The target is a YgjP-like metallopeptidase domain-containing protein, possibly just one domain of it. Its site combines a β-strand, the loop leading into it and a neighboring helical surface, mixing hydrophobic and charged side chains. The binder is an antibody Fv. All structures and binding outcomes here come from computation, and none has been measured.

Target sequence: MSEVVIFGKPFKIILRESREPSVEVRGDKVFVSGSREIIPSLFAEFLEEKLYERLFDIYDEIKSDGRVEILGELDFEVVERIDGRGNRIAKLKGNKILVKRSAIALPEEALRYIVAHEIAHLLVKRHTARFWDIVRLIYPDFEKGKRSLEDSAQAETLIKGLKGAFEP

Starting Fv: VH: EVQLQQSGAELVRPGALVKLSCKASGFNIRLHLPHWVKQRPEQGLEWIGWIYPSSGLEIYDPRFRGKASITADTSSNTAYLQLSSLTSEDAAVYYCATYRVFYTEKEFYWGQGTTLTVSA VL: DIQMTQSPSSLFASLGGKVTITCKASQDVSDLLAWFQHKPGKGPRLLIHYASFLAPGIPSRFSGSGSGRDYSFSISNLEPEDIATYYCLQNYLVYTFGGGTKLEIK

Here is the predicted structure of the unmutated complex.
């Protein structure tokens, strides 16, 4: 195990054999403790929890800004795959935004763009001028986030390699 | 605001069974590792075991196998310690303690303790 | 079963001084060793985990070191609040406390 990227920042992964499960983040290191059998699922759960928390924090910030009224509850689900096109990083399904686990590697501005983009789909299904007006209303500097996402997609080979290292 | 609230003192007879509780507030025990610790004045601290509610994995000190059973109910956010076939050796103060499995800074939260008395 | 031999069992020290407590494990515990402070009427307080990492809010005058089977814990610049019993704990294979060290400060 060498490195994982979390929100655009590299962390060194250090494995510790232990019967007690834990994941400790300290500086630029992530210590994953557990048995050989549990470490892959433990680390996957850690990444999912981190991604879920950050996405929900972004959503809460957008909601509290009050620029777009969101009716009902909106939630997130971190998934390994998104059906359909196969390349999507996120998809709105009802009142739930599905986000690929690999999005954990994306910088904050890219994640904010993803959330804003999917929120706009609550109001406008196609990428019309009105759709982009809503995205800009939610996230005025969204081009920075969109560019960041595009740049990160070019580095997707590294993300796939790290994912493969944690599969049984 | 983060708290572990343990059940009240127990007075039980030898051979009986008791179930002690430890209710968490301010956090979700699913992402924590609840532990139980026995304290007798002359014996120091003895670790009984822990449960990881997310996976259901339980680990016990060998001296408590057959004596102790640890469970958790994530819907009520409560961990439990069941002690069976009670003897005078089981009279002690029992603490629950926990920490979040995913952390930046490790922080143990402790309950206030539950006194167990075993009388003939 | 892993046994923890903690020494000394008691200590007397002066304010502002330094003390060192040791724990020896019966087998390699791979730095999975913690140090706790215990005062009467309260639950134990975590000071050090993974042999050398300070817990939240613990002053840097507390320190831990060691590896394998041999671990040390030190308190420098002793203060009156440091009067307590100190325990090591291994969590490599189940949990085992050391016998404790009672610290008195004169």
């Amino acid at each position: 195990m060498s490195e994982v990227v979390i929100f655009g920042k590299p962390f060194k992964i250090i494995l510790r054999e232990s019967r007690e499960p834990s994941v400790e983040v300290r500086g630029d290191k992530v210590f994953v403790s557990g048995s050989r059998e549990i470490i892959p699922s433990l680390f996957a759960e850690f990444l999912e929890e981190k991604l879920y928390e950050r996405l929900f924090d972004i959503y809460d910030e957008i909601k509290s800004d009050g620029r777009v009224e969101i009716l009902g509850e909106l939630d997130f689900e971190v998934v390994e795959r998104i059906d359909g096109r196969g390349n999507r990083i996120a998809k709105l399904k009802g009142n739930k935004i599905l986000v690929k686990r690999s999005a954990i590697a994306l910088p904050e501005e890219a994640l904010r763009y993803i959330v804003a983009h999917e929120i706009a789909h609550l109001l406008v299904k196609r990428h019309t001028a009105r759709f982009w007006d809503i995205v800009r209303l939610i996230y005025p500097d969204f081009e920075k986030g969109k560019r960041s996402l595009e740049d990160s997609a070019q580095a997707e080979t590294l993300i796939k390699g790290l994912k493969g290292a944690f599969e049984p | 605001e983060v708290q572990l609230q343990q059940s009240g003192a127990e007075l039980v007879r030898p051979g009986a069974l008791v179930k002690l509780s430890c209710k968490a507030s301010g956090f979700n025990i699913r992402l924590h590792l609840p532990h139980w610790v026995k304290q007798r004045p002359e014996q120091g601290l003895e670790w009984i075991g822990w449960i990881y509610p997310s996976s259901g994995l339980e680990i016990y000190d060998p001296r408590f196998r057959g004596k102790a059973s640890i469970t958790a109910d994530t819907s009520s956010n409560t961990a439990y310690l069941q002690l069976s076939s009670l003897t005078s050796e089981d009279a002690a103060v029992y603490y629950c303690a926990t920490y979040r499995v995913f952390y930046t800074e490790k922080e143990f939260y402790w309950g206030q303790g539950t006194t167990l008395t075993v009388s003939a | 079963d892993i046994q923890m031999t903690q020494s000394p069992s008691s200590l007397f020290a002066s304010l502002g001084g330094k003390v060192t407590i040791t724990c020896k494990a019966s087998q390699d515990v791979s730095d999975l060793l913690a140090w706790f402070q215990h005062k009467p009427g309260k639950g134990p307080r975590l000071l050090i985990h993974y042999a050398s990492f300070l817990a939240p809010g613990i002053p840097s005058r507390f320190s831990g070191s060691g590896s394998g089977r041999d671990y040390s814990f030190s308190i420098s610049n002793l203060e009156p609040e440091d009067i307590a019993t100190y325990y090591c704990l291994q969590n490599y294979l189940v949990y085992t406390f050391g016998g404790g060290t009672k610290l008195e400060i004169k």

Heavy- and light-chain residues carry H: and L:, numbered sequentially along each chain; unprefixed residues belong to the target. Each design is built on, and compared with, the working design, meaning the best so far.

## Design 1: H:Y52F

H:Y52F underperforms in silico. In CDR-H2, H:Tyr52 rests against Pro21 and Leu42 and hydrogen-bonds to Glu45. Phenylalanine keeps the packing and adds Ile38, but lacks the hydroxyl, so the lost hydrogen bond probably explains the cost.

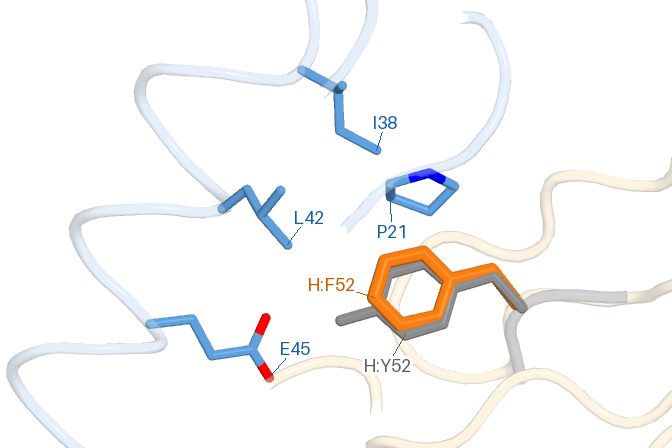
H:Y52F beside Pro21, Ile38, Leu42 and Glu45, with the old side chain gray, the new one orange and target residues blue. The close-ups each come from a single predicted structure, whose polar contacts are dashed; the text counts only contacts that most of the models share.

## Design 2: H:Y103R

H:Y103R is strongly disfavored by the calculation. H:Tyr103, in CDR-H3, pairs its backbone with Val23 and Val25 while its ring lies against Glu24. Arginine might seem a natural partner for that glutamate, yet no reliable pose emerges, suggesting that the ring matters more than complementary charge.

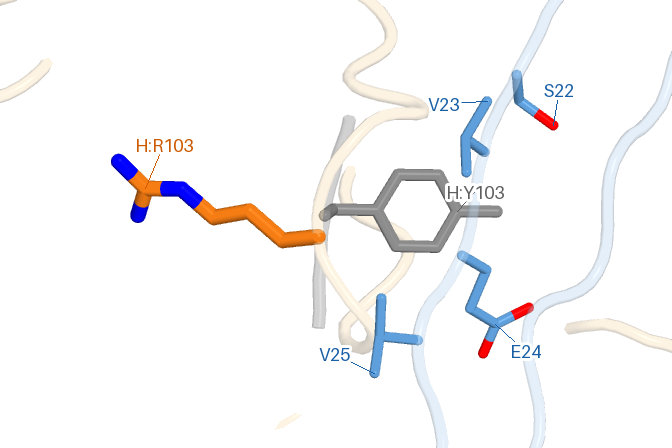
H:Y103R laid onto the earlier pose, with Ser22, Val23, Glu24 and Val25.

## Design 3: L:Y50H

L:Y50H is expected to reduce affinity. L:Tyr50 in CDR-L2 only grazes Arg16, and histidine grazes both Arg16 and Glu24. Such marginal contacts do not explain the decline.

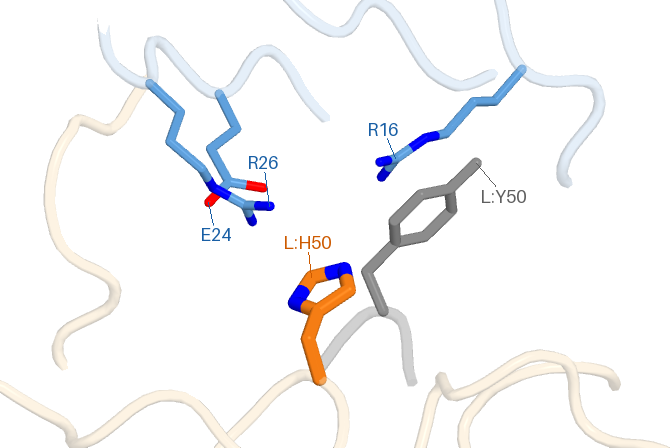
L:Y50H with Arg16, Glu24 and Arg26.

## Design 4: H:V101Q

H:V101Q underperforms badly in silico. H:Val101 sits against Ser22 and makes a main-chain hydrogen bond with Val23. With glutamine, the model cannot place the antibody confidently. A compact, β-branched residue plausibly suits this strand-like pairing better than a long polar one.

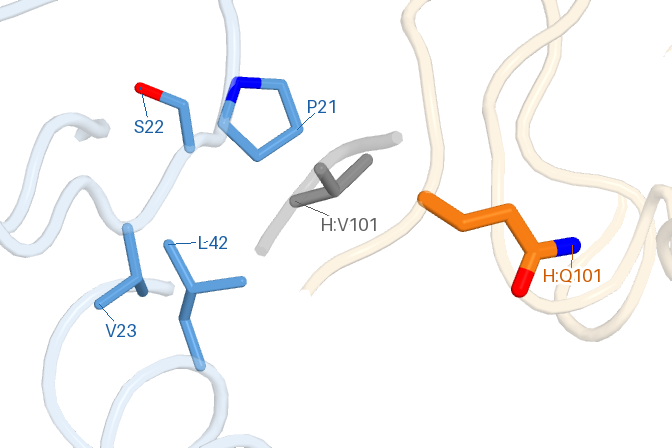
H:V101Q laid onto the earlier pose, with Pro21, Ser22, Val23 and Leu42.

## Design 5: H:Y103G

The calculation heavily disfavors H:Y103G, and the docking becomes uncertain. Glycine could in principle still bond to Val23 and Val25, but it leaves nothing to cover Glu24 and probably loosens the loop.

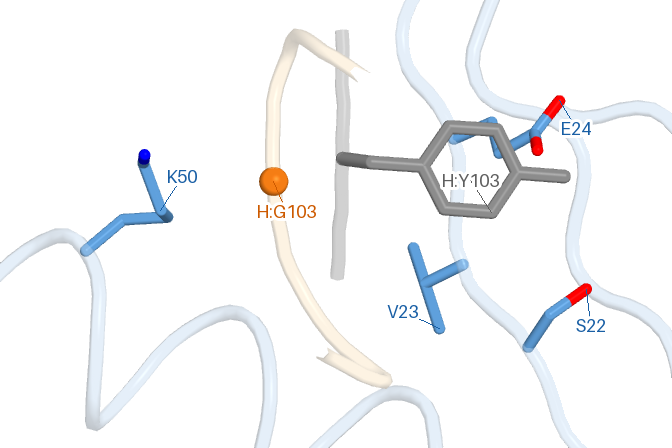
H:Y103G with Ser22, Val23, Glu24 and Lys50.

## Design 6: H:Y52K

H:Y52K is expected to reduce affinity sharply, and no dependable complex is predicted. Lysine could offer Glu45 a charge, but it removes the ring that covers Pro21 and Leu42. Since phenylalanine cost less, both ring and hydroxyl appear to contribute.

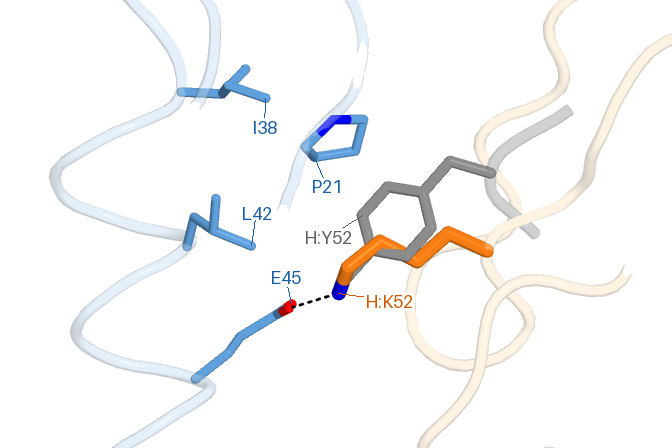
H:Y52K with Pro21, Ile38, Leu42 and Glu45.

## Design 7: H:L33R

With H:L33R, the design underperforms by a wide margin in silico. H:Leu33 in CDR-H1 nestles against Glu20 and Pro21, whereas the arginine variant finds no convincing pose. A long, charged side chain may simply not fit, despite the nearby acid.

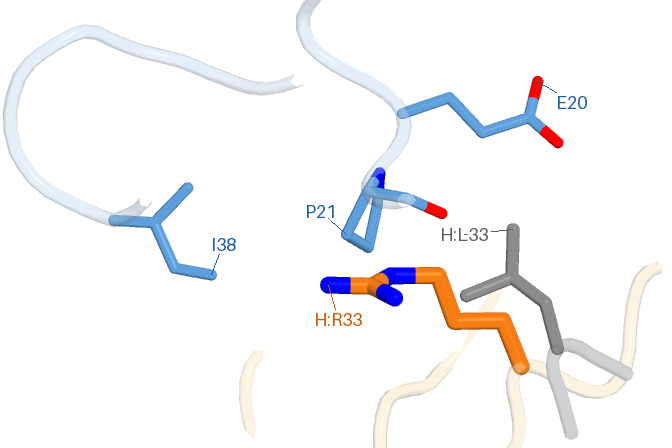
H:L33R laid onto the earlier pose, with Glu20, Pro21 and Ile38.

## Design 8: H:L31F and H:Y99N

H:L31F with H:Y99N is favored by the calculation and becomes the working design. In CDR-H1, leucine lay against Glu49, and the broader phenylalanine also covers Glu45. In CDR-H3, asparagine gives up tyrosine's packing and hydrogen bond with Glu20, which it now only brushes.

Meanwhile H:Lys106 gains a salt bridge to Glu20, and H:Arg100 loses its bridge to Glu49. Wider helix coverage or the new charge pairing could be responsible, but neither substitution is tested alone.

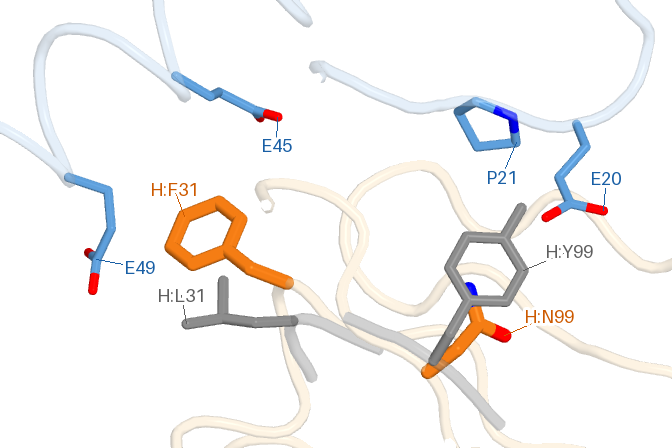
H:L31F and H:Y99N with Glu20, Pro21, Glu45 and Glu49.

## Design 9: H:V101P and H:Y103R

Combining H:V101P and H:Y103R is expected to reduce affinity greatly, and leaves the pose unresolved. H:Val101 had been packing on Pro21 and Ser22, and both replaced residues bonded to the target strand's backbone. Proline lacks an amide hydrogen and could disrupt that pairing, but the arginine was already damaging alone, so proline's share is unknown.

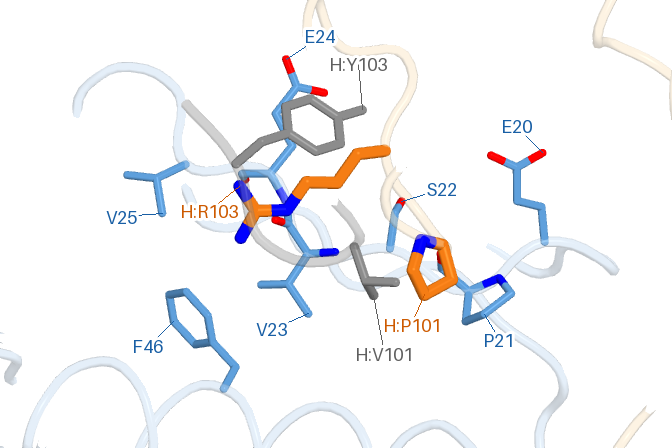
H:V101P and H:Y103R laid onto the earlier pose, with Glu20 through Val25 and Phe46.

## Design 10: H:V101P and H:F102Y

H:V101P plus H:F102Y is strongly disfavored by the calculation, with no trustworthy binding mode. H:Phe102 normally lodges between strand and helix, touching Val23, Leu42, Glu45, Phe46 and Glu49. A hydroxyl may be hard to bury there, or proline may spoil the neighboring backbone bond to Val23; the two cannot be separated.

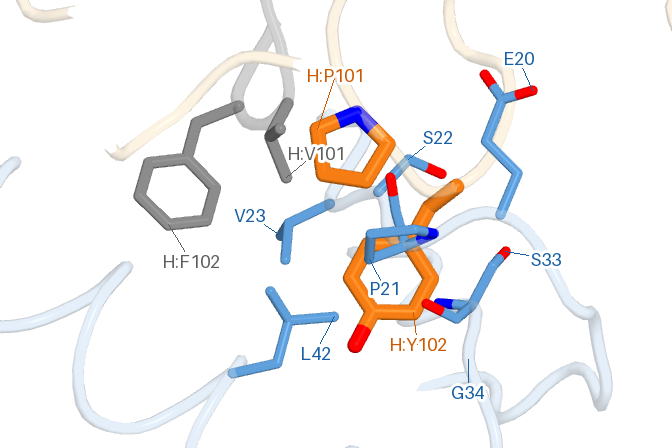
H:V101P and H:F102Y laid onto the earlier pose, with Glu20 through Val23, Ser33, Gly34 and Leu42.

## Design 11: H:Y103F

H:Y103F performs about equally in silico and is not kept. Phenylalanine preserves the backbone bonds to Val23 and Val25 and the packing on Glu24. Set beside arginine and glycine, this suggests that the ring is what counts and the hydroxyl is dispensable.

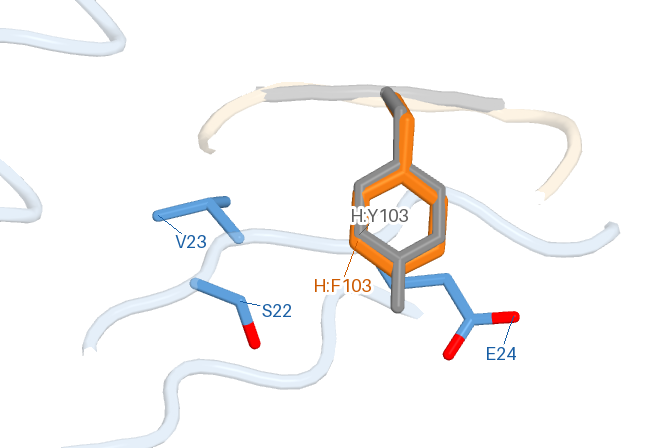
H:Y103F with Ser22, Val23 and Glu24.

## Design 12: H:R30H and H:Y103K

Together, H:R30H and H:Y103K underperform severely in silico, and the model settles on no clear pose. Histidine, shorter and mostly neutral, is a poor replacement in the salt bridge from H:Arg30 to Glu45. Lysine removes the ring over Glu24, which fits the earlier losses at H:103, though either substitution could contribute.

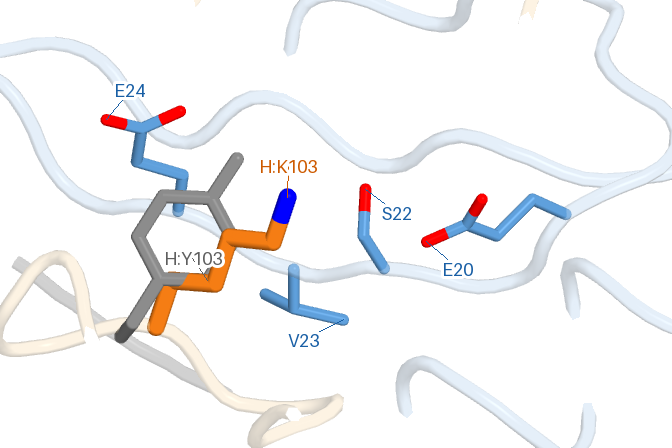
H:Y103K with Glu20, Ser22, Val23 and Glu24.

## Design 13: H:S55N

H:S55N is expected to leave affinity essentially unchanged, so serine stays. Both small polar residues merely skim Ile38 from CDR-H2, as befits a peripheral position.

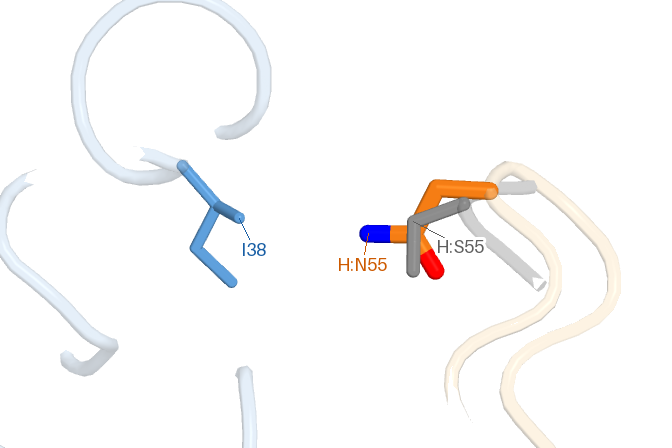
H:S55N with Ile38.

## Design 14: L:L93M

L:L93M outperforms the working design in silico and is carried forward. Leucine in CDR-L3 made only glancing contact with Arg19, and the more flexible methionine has no persistent target contact. The interface contacts therefore do not account for the gain.

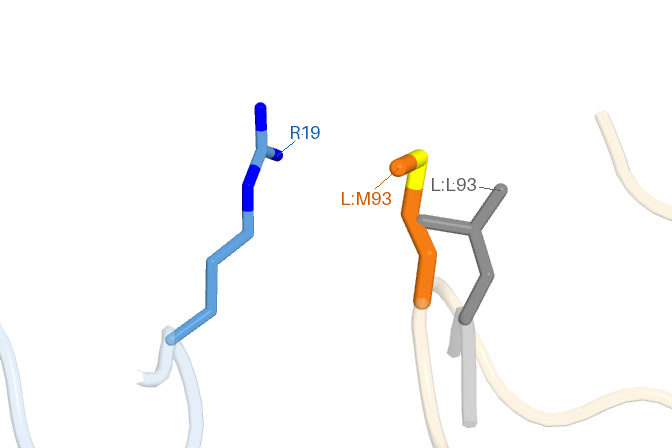
L:L93M with Arg19.

## Design 15: L:Y50W

The calculation is indifferent to L:Y50W, and tyrosine is retained. The larger indole packs against Arg16, which tyrosine scarcely reached. Aromatic rings often pair well with arginine, but here the added contact brings no evident advantage.

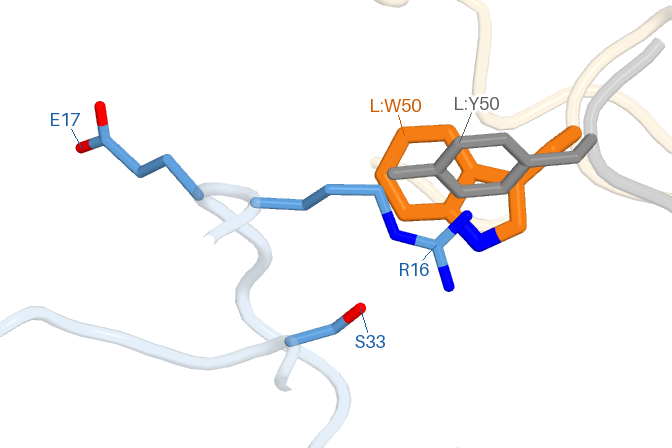
L:Y50W with Arg16, Glu17 and Ser33, the old binder laid onto the new pose.

## Design 16: H:L57V and H:N99D

H:L57V with H:N99D is disfavored by the calculation. Shortening the CDR-H2 leucine removes a faint contact with Arg19, while aspartate puts a negative charge near Glu20, where asparagine was neutral. Repulsion is the likelier cause, although the pairing leaves that unproven.

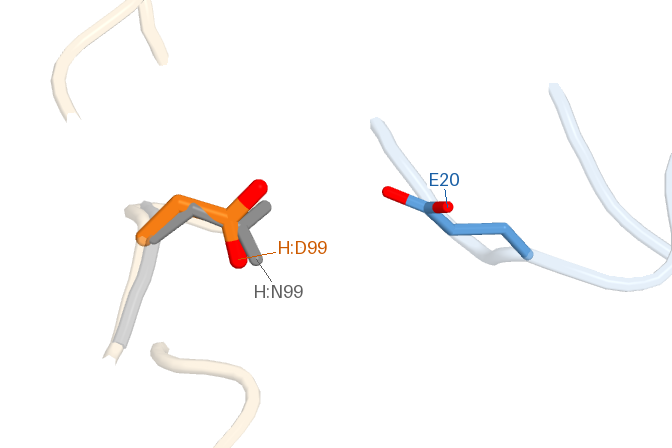
H:N99D with Glu20.

## Design 17: H:R30Y and H:F31P

H:R30Y and H:F31P together are expected to reduce affinity. Tyrosine trades the salt bridge to Glu45 for a hydrogen bond. Proline abandons phenylalanine's packing on Glu45 and Glu49, only just reaching the latter. Both plausibly weaken CDR-H1's modelled hold on the helix.

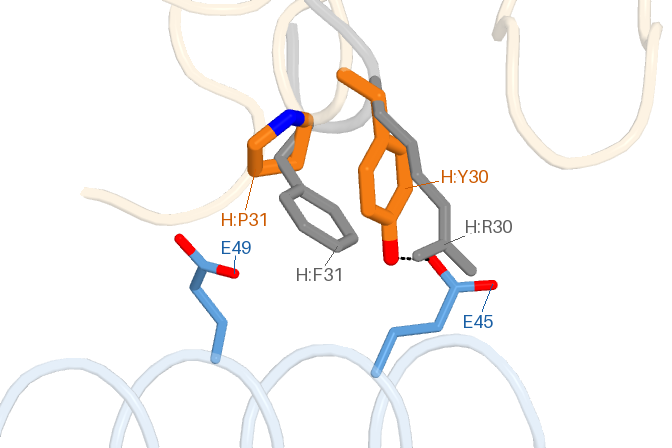
H:R30Y and H:F31P with Glu45 and Glu49.

## What the target wants

The best overall is design 14, carrying H:L31F, H:Y99N and L:L93M. It far outperforms the starting Fv in silico, and its interface is predicted with confidence.

Final Fv: VH: EVQLQQSGAELVRPGALVKLSCKASGFNIRFHLPHWVKQRPEQGLEWIGWIYPSSGLEIYDPRFRGKASITADTSSNTAYLQLSSLTSEDAAVYYCATNRVFYTEKEFYWGQGTTLTVSA VL: DIQMTQSPSSLFASLGGKVTITCKASQDVSDLLAWFQHKPGKGPRLLIHYASFLAPGIPSRFSGSGSGRDYSFSISNLEPEDIATYYCLQNYMVYTFGGGTKLEIK

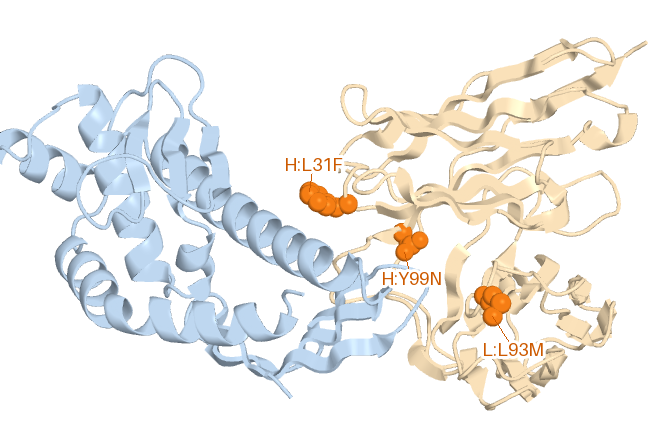
The whole final complex, with the target pale blue, the binder pale orange and side chains that differ from the start as orange spheres.

The predictions favor a CDR-H3 that runs along the target strand, bonding backbone to backbone with Val23 and Val25. That stretch does best with compact valine at H:101, phenylalanine at H:102 reaching toward Leu42 and Phe46, and either tyrosine or phenylalanine at H:103 over Glu24.

On the helix, the favored arrangement surrounds Glu45 with a salt bridge from H:Arg30 and hydrogen bonds from H:Tyr52 and H:Ser54, while H:Phe31 covers Glu45 and Glu49. At the loop, H:Leu33 and H:Trp50 supply packing around Pro21, and Glu20 pairs with H:Lys106 and L:Tyr95, with neutral asparagine nearby at H:99. Methionine is preferred at L:93 for reasons the contacts leave open.

The calculations argue against replacing the packing residues at H:33, H:52 or H:103 with positive charges just because a glutamate is close. They also disfavor glutamine at H:101, glycine at H:103, histidine at L:50 and removal of the H:Tyr52 hydroxyl. Proline at H:31 or H:101 and aspartate at H:99 look best avoided too, though that evidence comes only from paired substitutions.